Client: How does a binder grip a site where bulky tryptophans sit among acidic and small polar residues? It has to cover greasy rings without leaving polar groups unpaired. My target is an extracellular CFEM domain-containing membrane protein from Blastomyces, possibly just one domain of it.

Target sequence: MKVVPVALLALIGVTAGKESKKTPPDGVAGWDECAATLKCTSDWECQQTWSCWSLALYHDTDYCACGYTLNPTQCWCWTPNGHN

Starting minibinder, 94 residues: MEEVKELLKEMKERLEKDPEFVKELIKNGPFFKIEDPEKKEMAKKIMQAIFLLVEELNPNASNDEKDEKSLEVLKKLQKMSAKEIIEAIDKVLN

In silico complex, binder last:
Amino acid sequence: MKVVPVALLALIGVTAGKESKKTPPDGVAGWDECAATLKCTSDWECQQTWSCWSLALYHDTDYCACGYTLNPTQCWCWTPNGHN
Amino acid sequence: MEEVKELLKEMKERLEKDPEFVKELIKNGPFFKIEDPEKKEMAKKIMQAIFLLVEELNPNASNDEKDEKSLEVLKKLQKMSAKEIIEAIDKVLN
């Protein structure tokens, strides 16, 4: 069972579809999904997971976000050798 | 292990100096609404310490299990006083 962090009360972004805080220059990285069992509602939820942190470029979760066009509740991060 | 200990020492020093600063970051963790660069830097260090500890103590755990463990650690810290957190850090450092 997935657990939503209590810190979600910060409610820093319930609107889905935002880009990440940091975006790498073209050609530096791809992106992949993380926190596979979490249906996110904010970037903050993704940024609090080990799997997104482990995936993220430079271990900097500002490169992670909640949602992209085809999957608005899926955590993802910019990552070296990302498949997308 | 050395990186984790250094992060924990920094956390402890700040807790001793200004416990409310650290407790606010643990309790609310709203990285998106923090404009103060000092707060952002400390929040990132706190989370990195948690993630590295989870990985060290659970090296064979799956990604989902490590995600669950990391959330458990954060929840425990949110319920602890500054003094209790310092004591827990000291046990790891010593």

Consultant: The structures and outcomes here all reflect how a prediction model sees the interface, and none is a laboratory measurement. Each trial is compared with the parent, the best design so far.

Client: The binder's K44 forms a salt bridge with target D60, while L71 has no steady contact. With K44R/L71P, is binding tightened or loosened?

Consultant: Loosened, by the look of the prediction, and no reliable pose emerges. Arginine keeps the positive charge, so I suspect the proline, which disrupts backbone hydrogen bonding in helix 4.

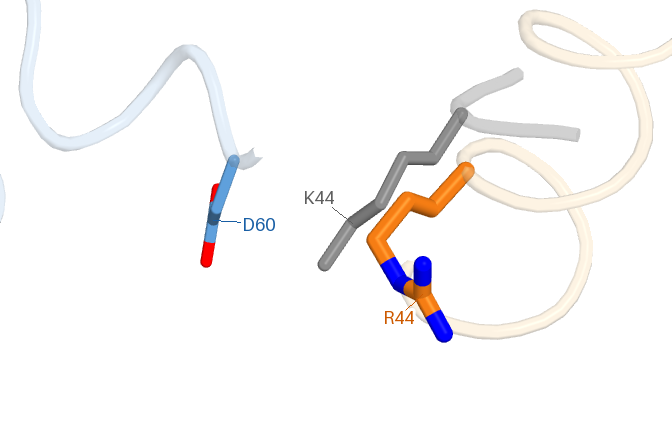
K44R beside target D60, laid onto the parent's pose, with the old side chain gray, the new one orange and target residues blue. Each close-up shows one of several predicted models, with close polar atoms joined by dashes; the description keeps to bonds found in a majority of the models.

Client: Binder F31, in a loop, grazes target W44. D67, on helix 4, hydrogen-bonds to the backbone of target W50 and S51 and to the S51 side chain. Does F31T/D67P impair binding?

Consultant: Yes, predicted binding is impaired, and the placement is uncertain. Proline cannot make those bonds and may bend the helix, though F31T could contribute.

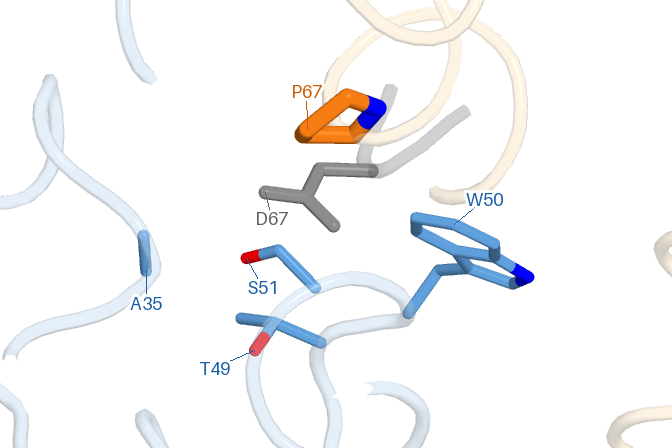
D67P laid onto the parent's pose, with target A35, T49, W50 and S51.

Client: Binder F32 brushes target W44, and F51, on helix 3, rests against target Q48, T49, W50 and W53. What happens to affinity with F32I/F51Y?

Consultant: Predicted affinity falls, with no dependable pose. Tyrosine's hydroxyl may be hard to accommodate in such close packing, but F32 loses its ring at the same time.

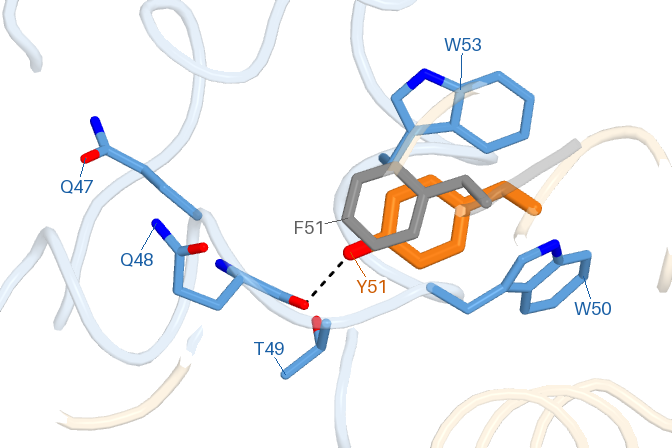
F51Y with target Q47, Q48, T49, W50 and W53.

Client: Binder E55 lies against target W50, which D67 also bonds to. Does E55D/D67H tighten or loosen binding?

Consultant: It looks looser in the model, which settles on no clear pose. Aspartate offers less chain to pack against the tryptophan, and histidine probably cannot copy the bonding geometry of a carboxylate.

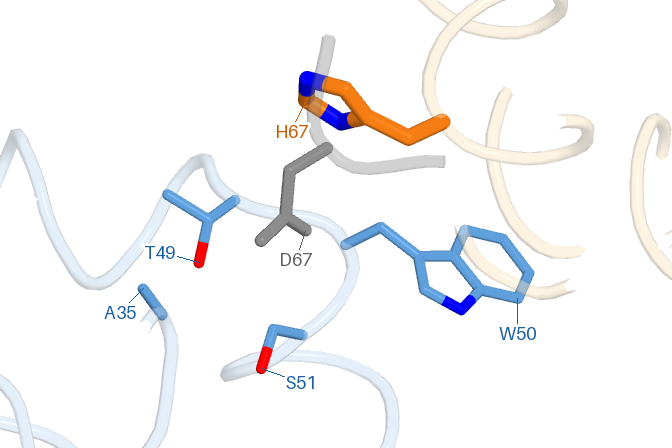
D67H with target A35, T49, W50 and S51.

Client: Does F32K/E55R impair binding? Those binder positions touch target W44 lightly and pack against W50, respectively.

Consultant: Yes, binding is predicted to suffer, and the pose is unresolved. Positive side chains can lie against tryptophan rings, but these may fit poorly or upset the binder's own charge pairing.

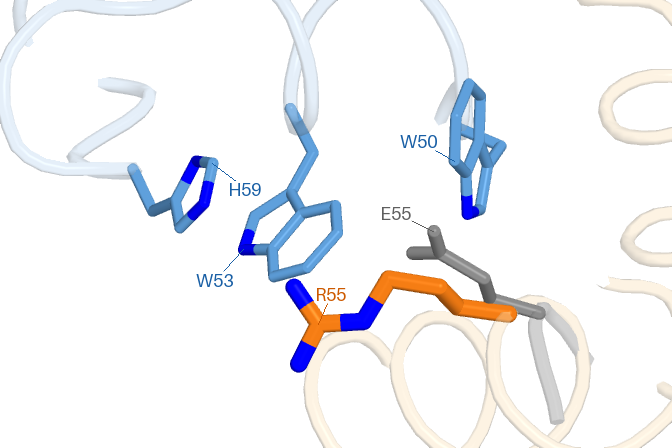
E55R with target W50, W53 and H59.

Client: The binder's loop residue P30 just reaches target W44. What happens to affinity if P30A/D67S replaces it and the aspartate bonded to W50 and S51?

Consultant: Computed affinity falls sharply, without a trustworthy pose. Serine is probably too short to maintain the aspartate's bonds, and alanine may leave the loop floppier.

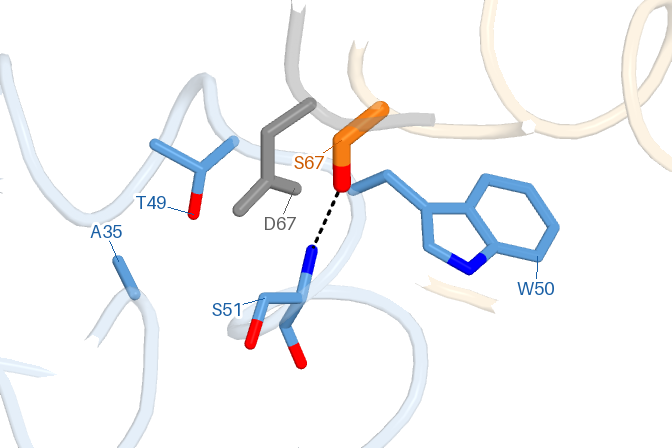
D67S with target A35, T49, W50 and S51.

Client: Binder L52, on helix 3, packs against target W53, while L71 has no lasting partner. With L52W/L71F, is binding tightened or loosened?

Consultant: Seemingly neither, in the prediction, so the parent stays. The new W52 covers target W53 and H59, and F71 skims Q48 and T49. Binder A43 also gains packing against target W44, and V54 against W50. There appears to be room for larger rings, but the extra contact brings no evident benefit.

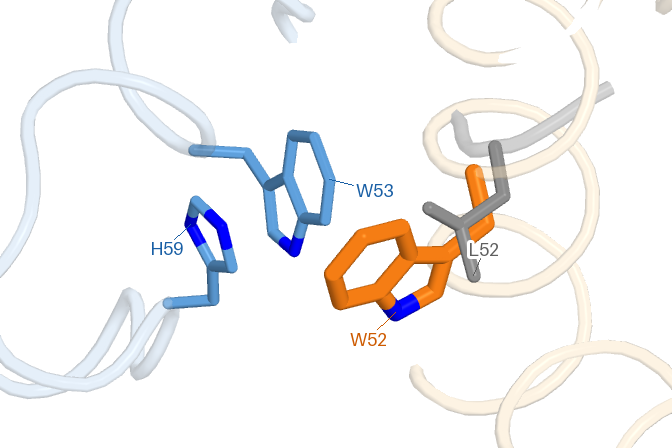
L52W with target W53 and H59.

Client: On the binder's helix 4, N63 sits against target W50 and S51, the pair D67 bonds to. Does N63V/D67N impair binding?

Consultant: Yes, severely in the model, and no credible pose remains. Asparagine swaps one of aspartate's acceptor oxygens for a donor group, probably a poor match for backbone NH groups. Valine also suits helices poorly.

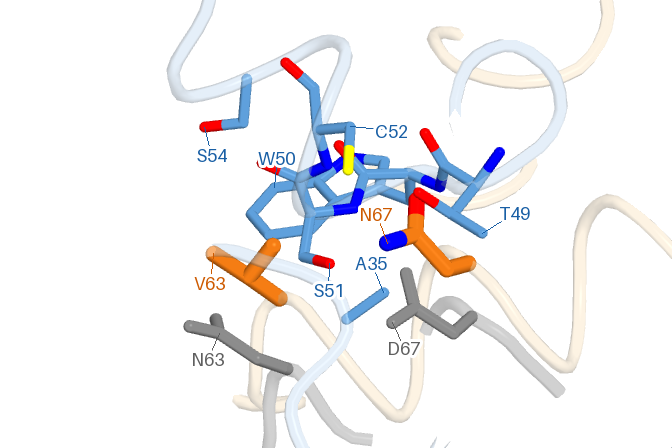
N63V/D67N laid onto the parent's pose, with target A35, T49, W50, S51, C52 and S54.

Client: Binder P30 and S70 make only glancing contact, with target W44 and W50 respectively. What does P30I/S70L do to affinity?

Consultant: Predicted affinity drops steeply, and the placement is unreliable. Such faint contacts do not explain it. Leucine might crowd W50, or the loop might need proline's rigidity.

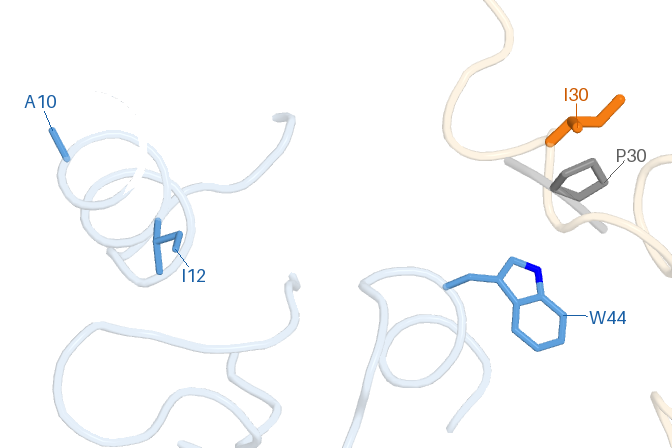
P30I with target A10, I12 and W44.

Client: F31K/D67N changes the binder ring that grazes target W44 and the aspartate bonded to W50 and S51. Tighter or looser?

Consultant: Much looser, going by the prediction, with no settled pose. This is another large loss involving D67N, which casts suspicion on removing the carboxylate.

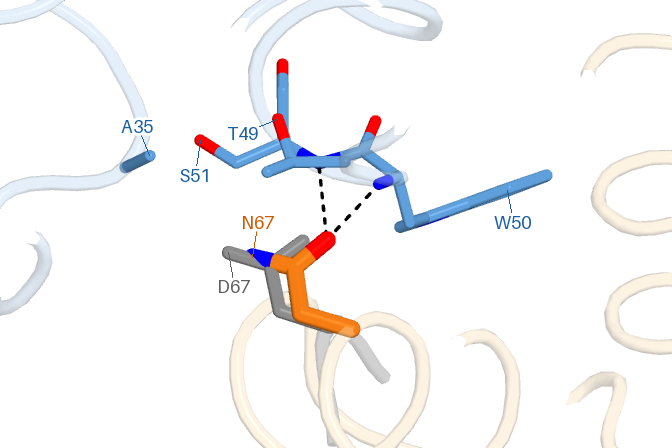
D67N with target A35, T49, W50 and S51.

Client: Binder D64, on helix 4, lightly touches target T37. Does D64E/D67N, which also alters the bonds to W50 and S51, impair binding?

Consultant: Yes, modelled binding is badly impaired and the pose is uncertain. D64E keeps its charge and is peripheral, so D67N is the likelier cause.

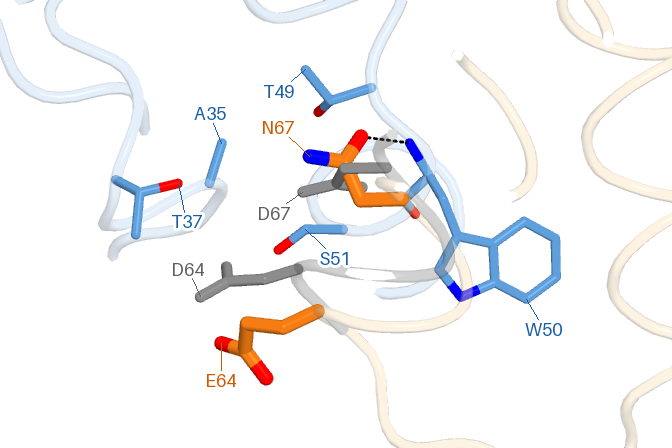
D64E/D67N with target A35, T37, T49, W50 and S51.

Client: What happens to affinity with F32Y/D67N, at the binder's light contact with target W44 and its bonds to W50 and S51?

Consultant: Expected affinity falls a long way, again without a firm pose. D67N is never tested alone, but it fares badly with four different partners, suggesting that a similar shape cannot replace the charged acceptor.

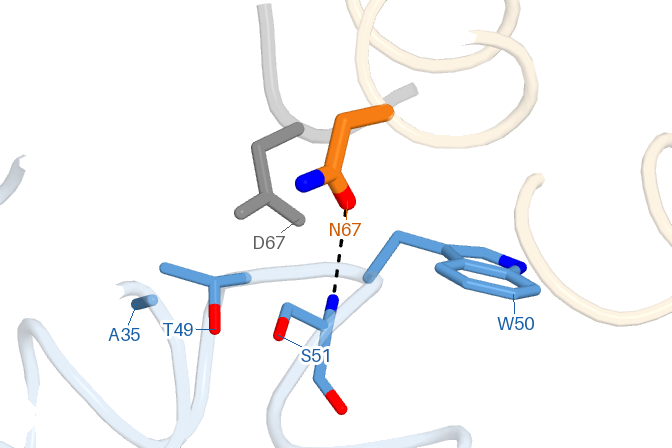
D67N with target A35, T49, W50 and S51.

Client: Binder M47, on helix 3, brushes target Q48, and K66, on helix 4, lies along W50. Is binding tightened or loosened by M47T/K66M?

Consultant: Loosened, as modelled, with no convincing pose. Methionine lacks the positive charge that can attract a tryptophan ring, and threonine is shorter and less helix-friendly than M47. Either could matter.

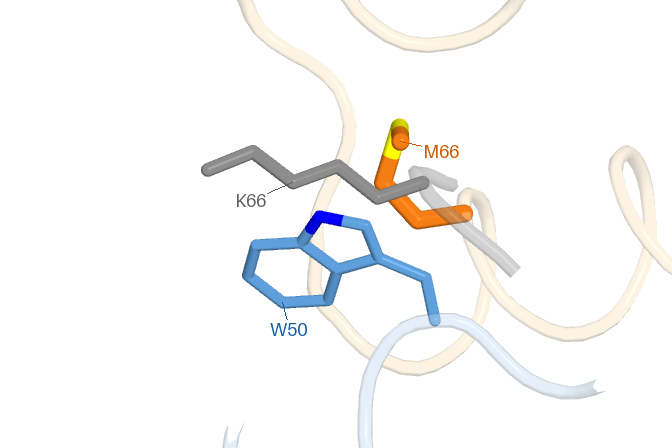
K66M with target W50.

Client: Does K27V/K66F impair binding? The binder's loop residue K27 has no stable contact, whereas K66 packs against target W50.

Consultant: Yes, the prediction is for weaker binding, with the pose in doubt. Both hydrophobic replacements of K66 accompany losses, hinting that greasiness alone is not enough beside W50.

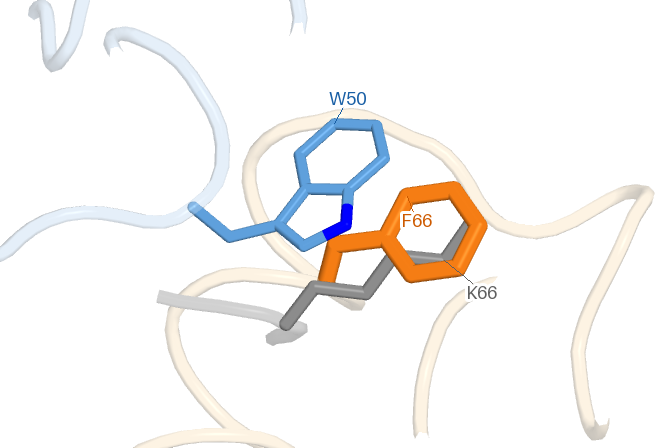
K66F with target W50.

Client: In the binder's loop, F31 grazes target W44 and K33 has no regular partner. What happens to affinity with F31M/K33E?

Consultant: Predicted affinity rises, and this becomes the parent. M31 makes no steady contact, while E33 packs against target W44 and forms a salt bridge with K21. The charge reversal plausibly helps by turning repulsion from that lysine into attraction, though the methionine's share cannot be separated.

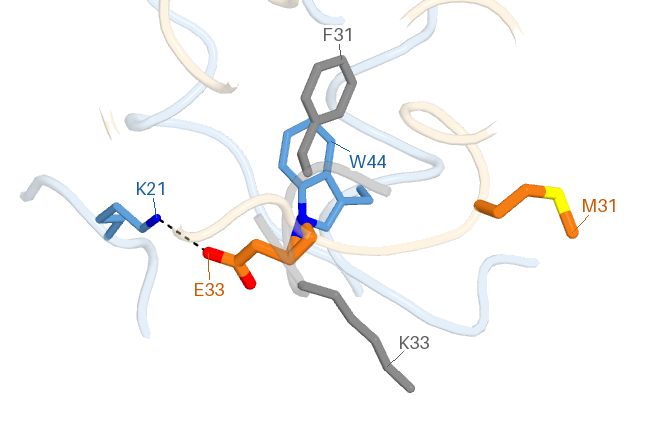
F31M/K33E with target K21 and W44, the old binder laid onto the new pose.

Client: In this parent, E55 packs against target W50 and S70 just touches it. With E55R/S70M, is binding tightened or loosened?

Consultant: Greatly loosened, to judge by the model, and no secure pose is found. Two larger side chains may overcrowd W50. Both mutations echo earlier losses, with arginine at 55 and added bulk at 70.

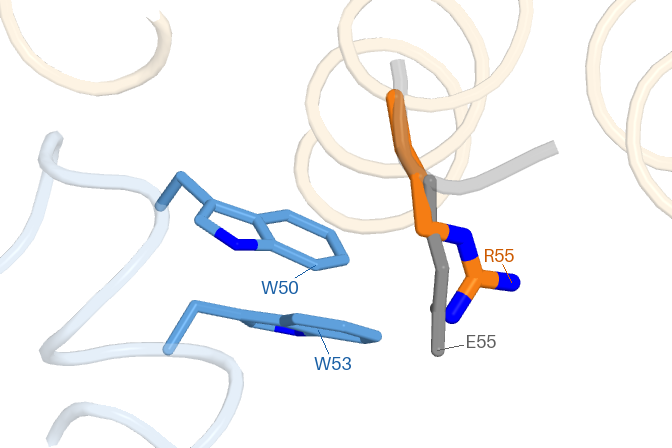
E55R with target W50 and W53.

Client: Binder I34, in the loop, packs against target W44, and F51 against Q48, T49, W50 and W53. Does I34E/F51H impair binding?

Consultant: Yes, predicted binding is heavily impaired, with no reliable placement. Both mutations put polar groups where hydrophobic ones cover tryptophans, probably making it costlier to shed water. As with tyrosine, a more polar ring at 51 accompanies a loss.

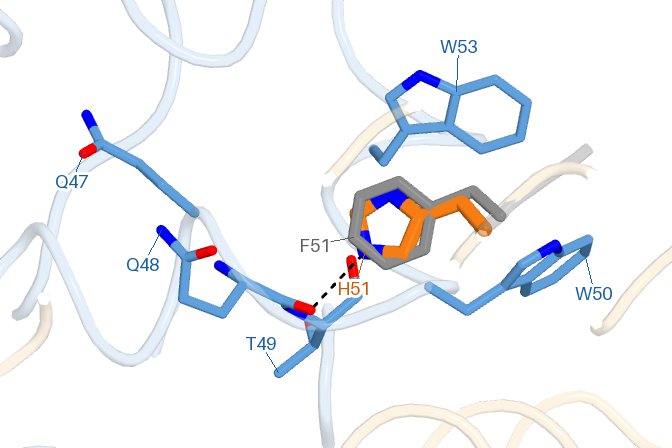
F51H with target Q47, Q48, T49, W50 and W53.

Client: Neither E20, on the binder's helix 2, nor L71, on helix 4, touches the target consistently. What happens to affinity with E20D/L71F?

Consultant: Computed affinity rises greatly, and both mutations are kept. Neither new residue makes steady contact, but the pose shifts. The backbones of binder I26 and K27 now hydrogen-bond to target Q48 and W44 respectively, N28 bonds to Q48, and the bridge from E33 to K21 disappears. I infer an indirect effect, perhaps repacking within the binder. L71F brought no gain alongside L52W in the earlier parent, so it cannot take the credit alone.

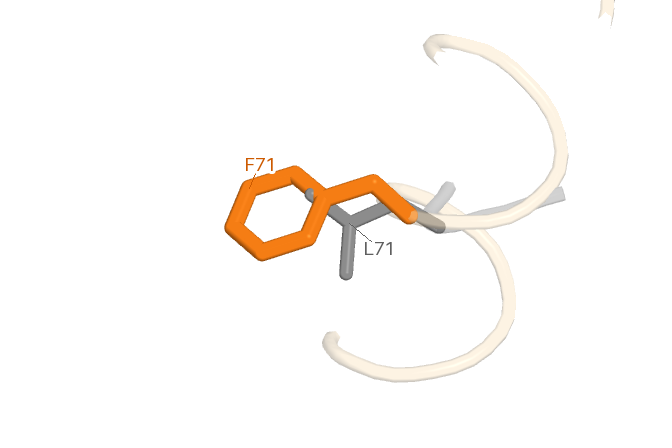
L71F, with no target residue close enough to be drawn.

Client: Which design is best overall?

Consultant: The one carrying E20D/F31M/K33E/L71F. Its predicted binding is far better than the starting design's, and its interface is modelled with confidence.

Final sequence: MEEVKELLKEMKERLEKDPDFVKELIKNGPMFEIEDPEKKEMAKKIMQAIFLLVEELNPNASNDEKDEKSFEVLKKLQKMSAKEIIEAIDKVLN

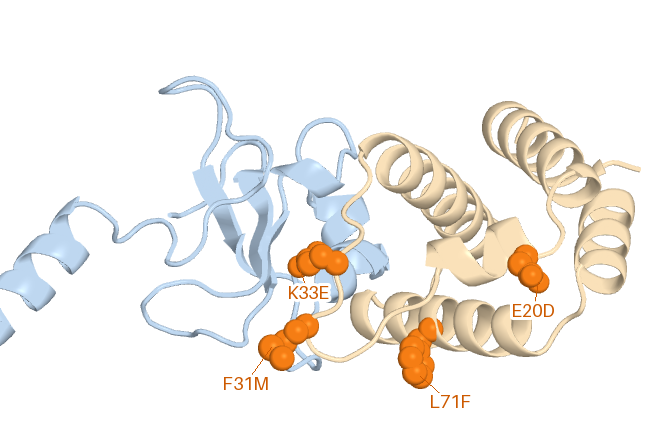
The whole final complex, with the target pale blue, the binder pale orange and side chains that differ from the start as orange spheres.

Client: So what does this target want from a binder?

Consultant: The predictions favor covering its tryptophans and pairing the polar groups around them. On the binder, that means phenylalanine at 51 against target W50 and W53, a hydrophobic residue at 52 against W53, and F32, I34, A43 and M47 around W44. They favor aspartate at 67 for the bonds to W50 and S51, with N63 and K66 against W50. Binder K40 and K44 supply positive charge for target D62, and K44 also pairs with D60. The stretch from 26 to 33 adds hydrogen bonds, many through its backbone, to target T41 through W44 and to Q48.

Since the mutations come in pairs, the cautions are inferences. The predictions argue against replacing D67, putting proline in helix 4, making 34 or 51 more polar, making 66 purely hydrophobic, and crowding W50 from 55 or 70. They also favor attention to positions with little direct contact, which may set how the whole binder sits.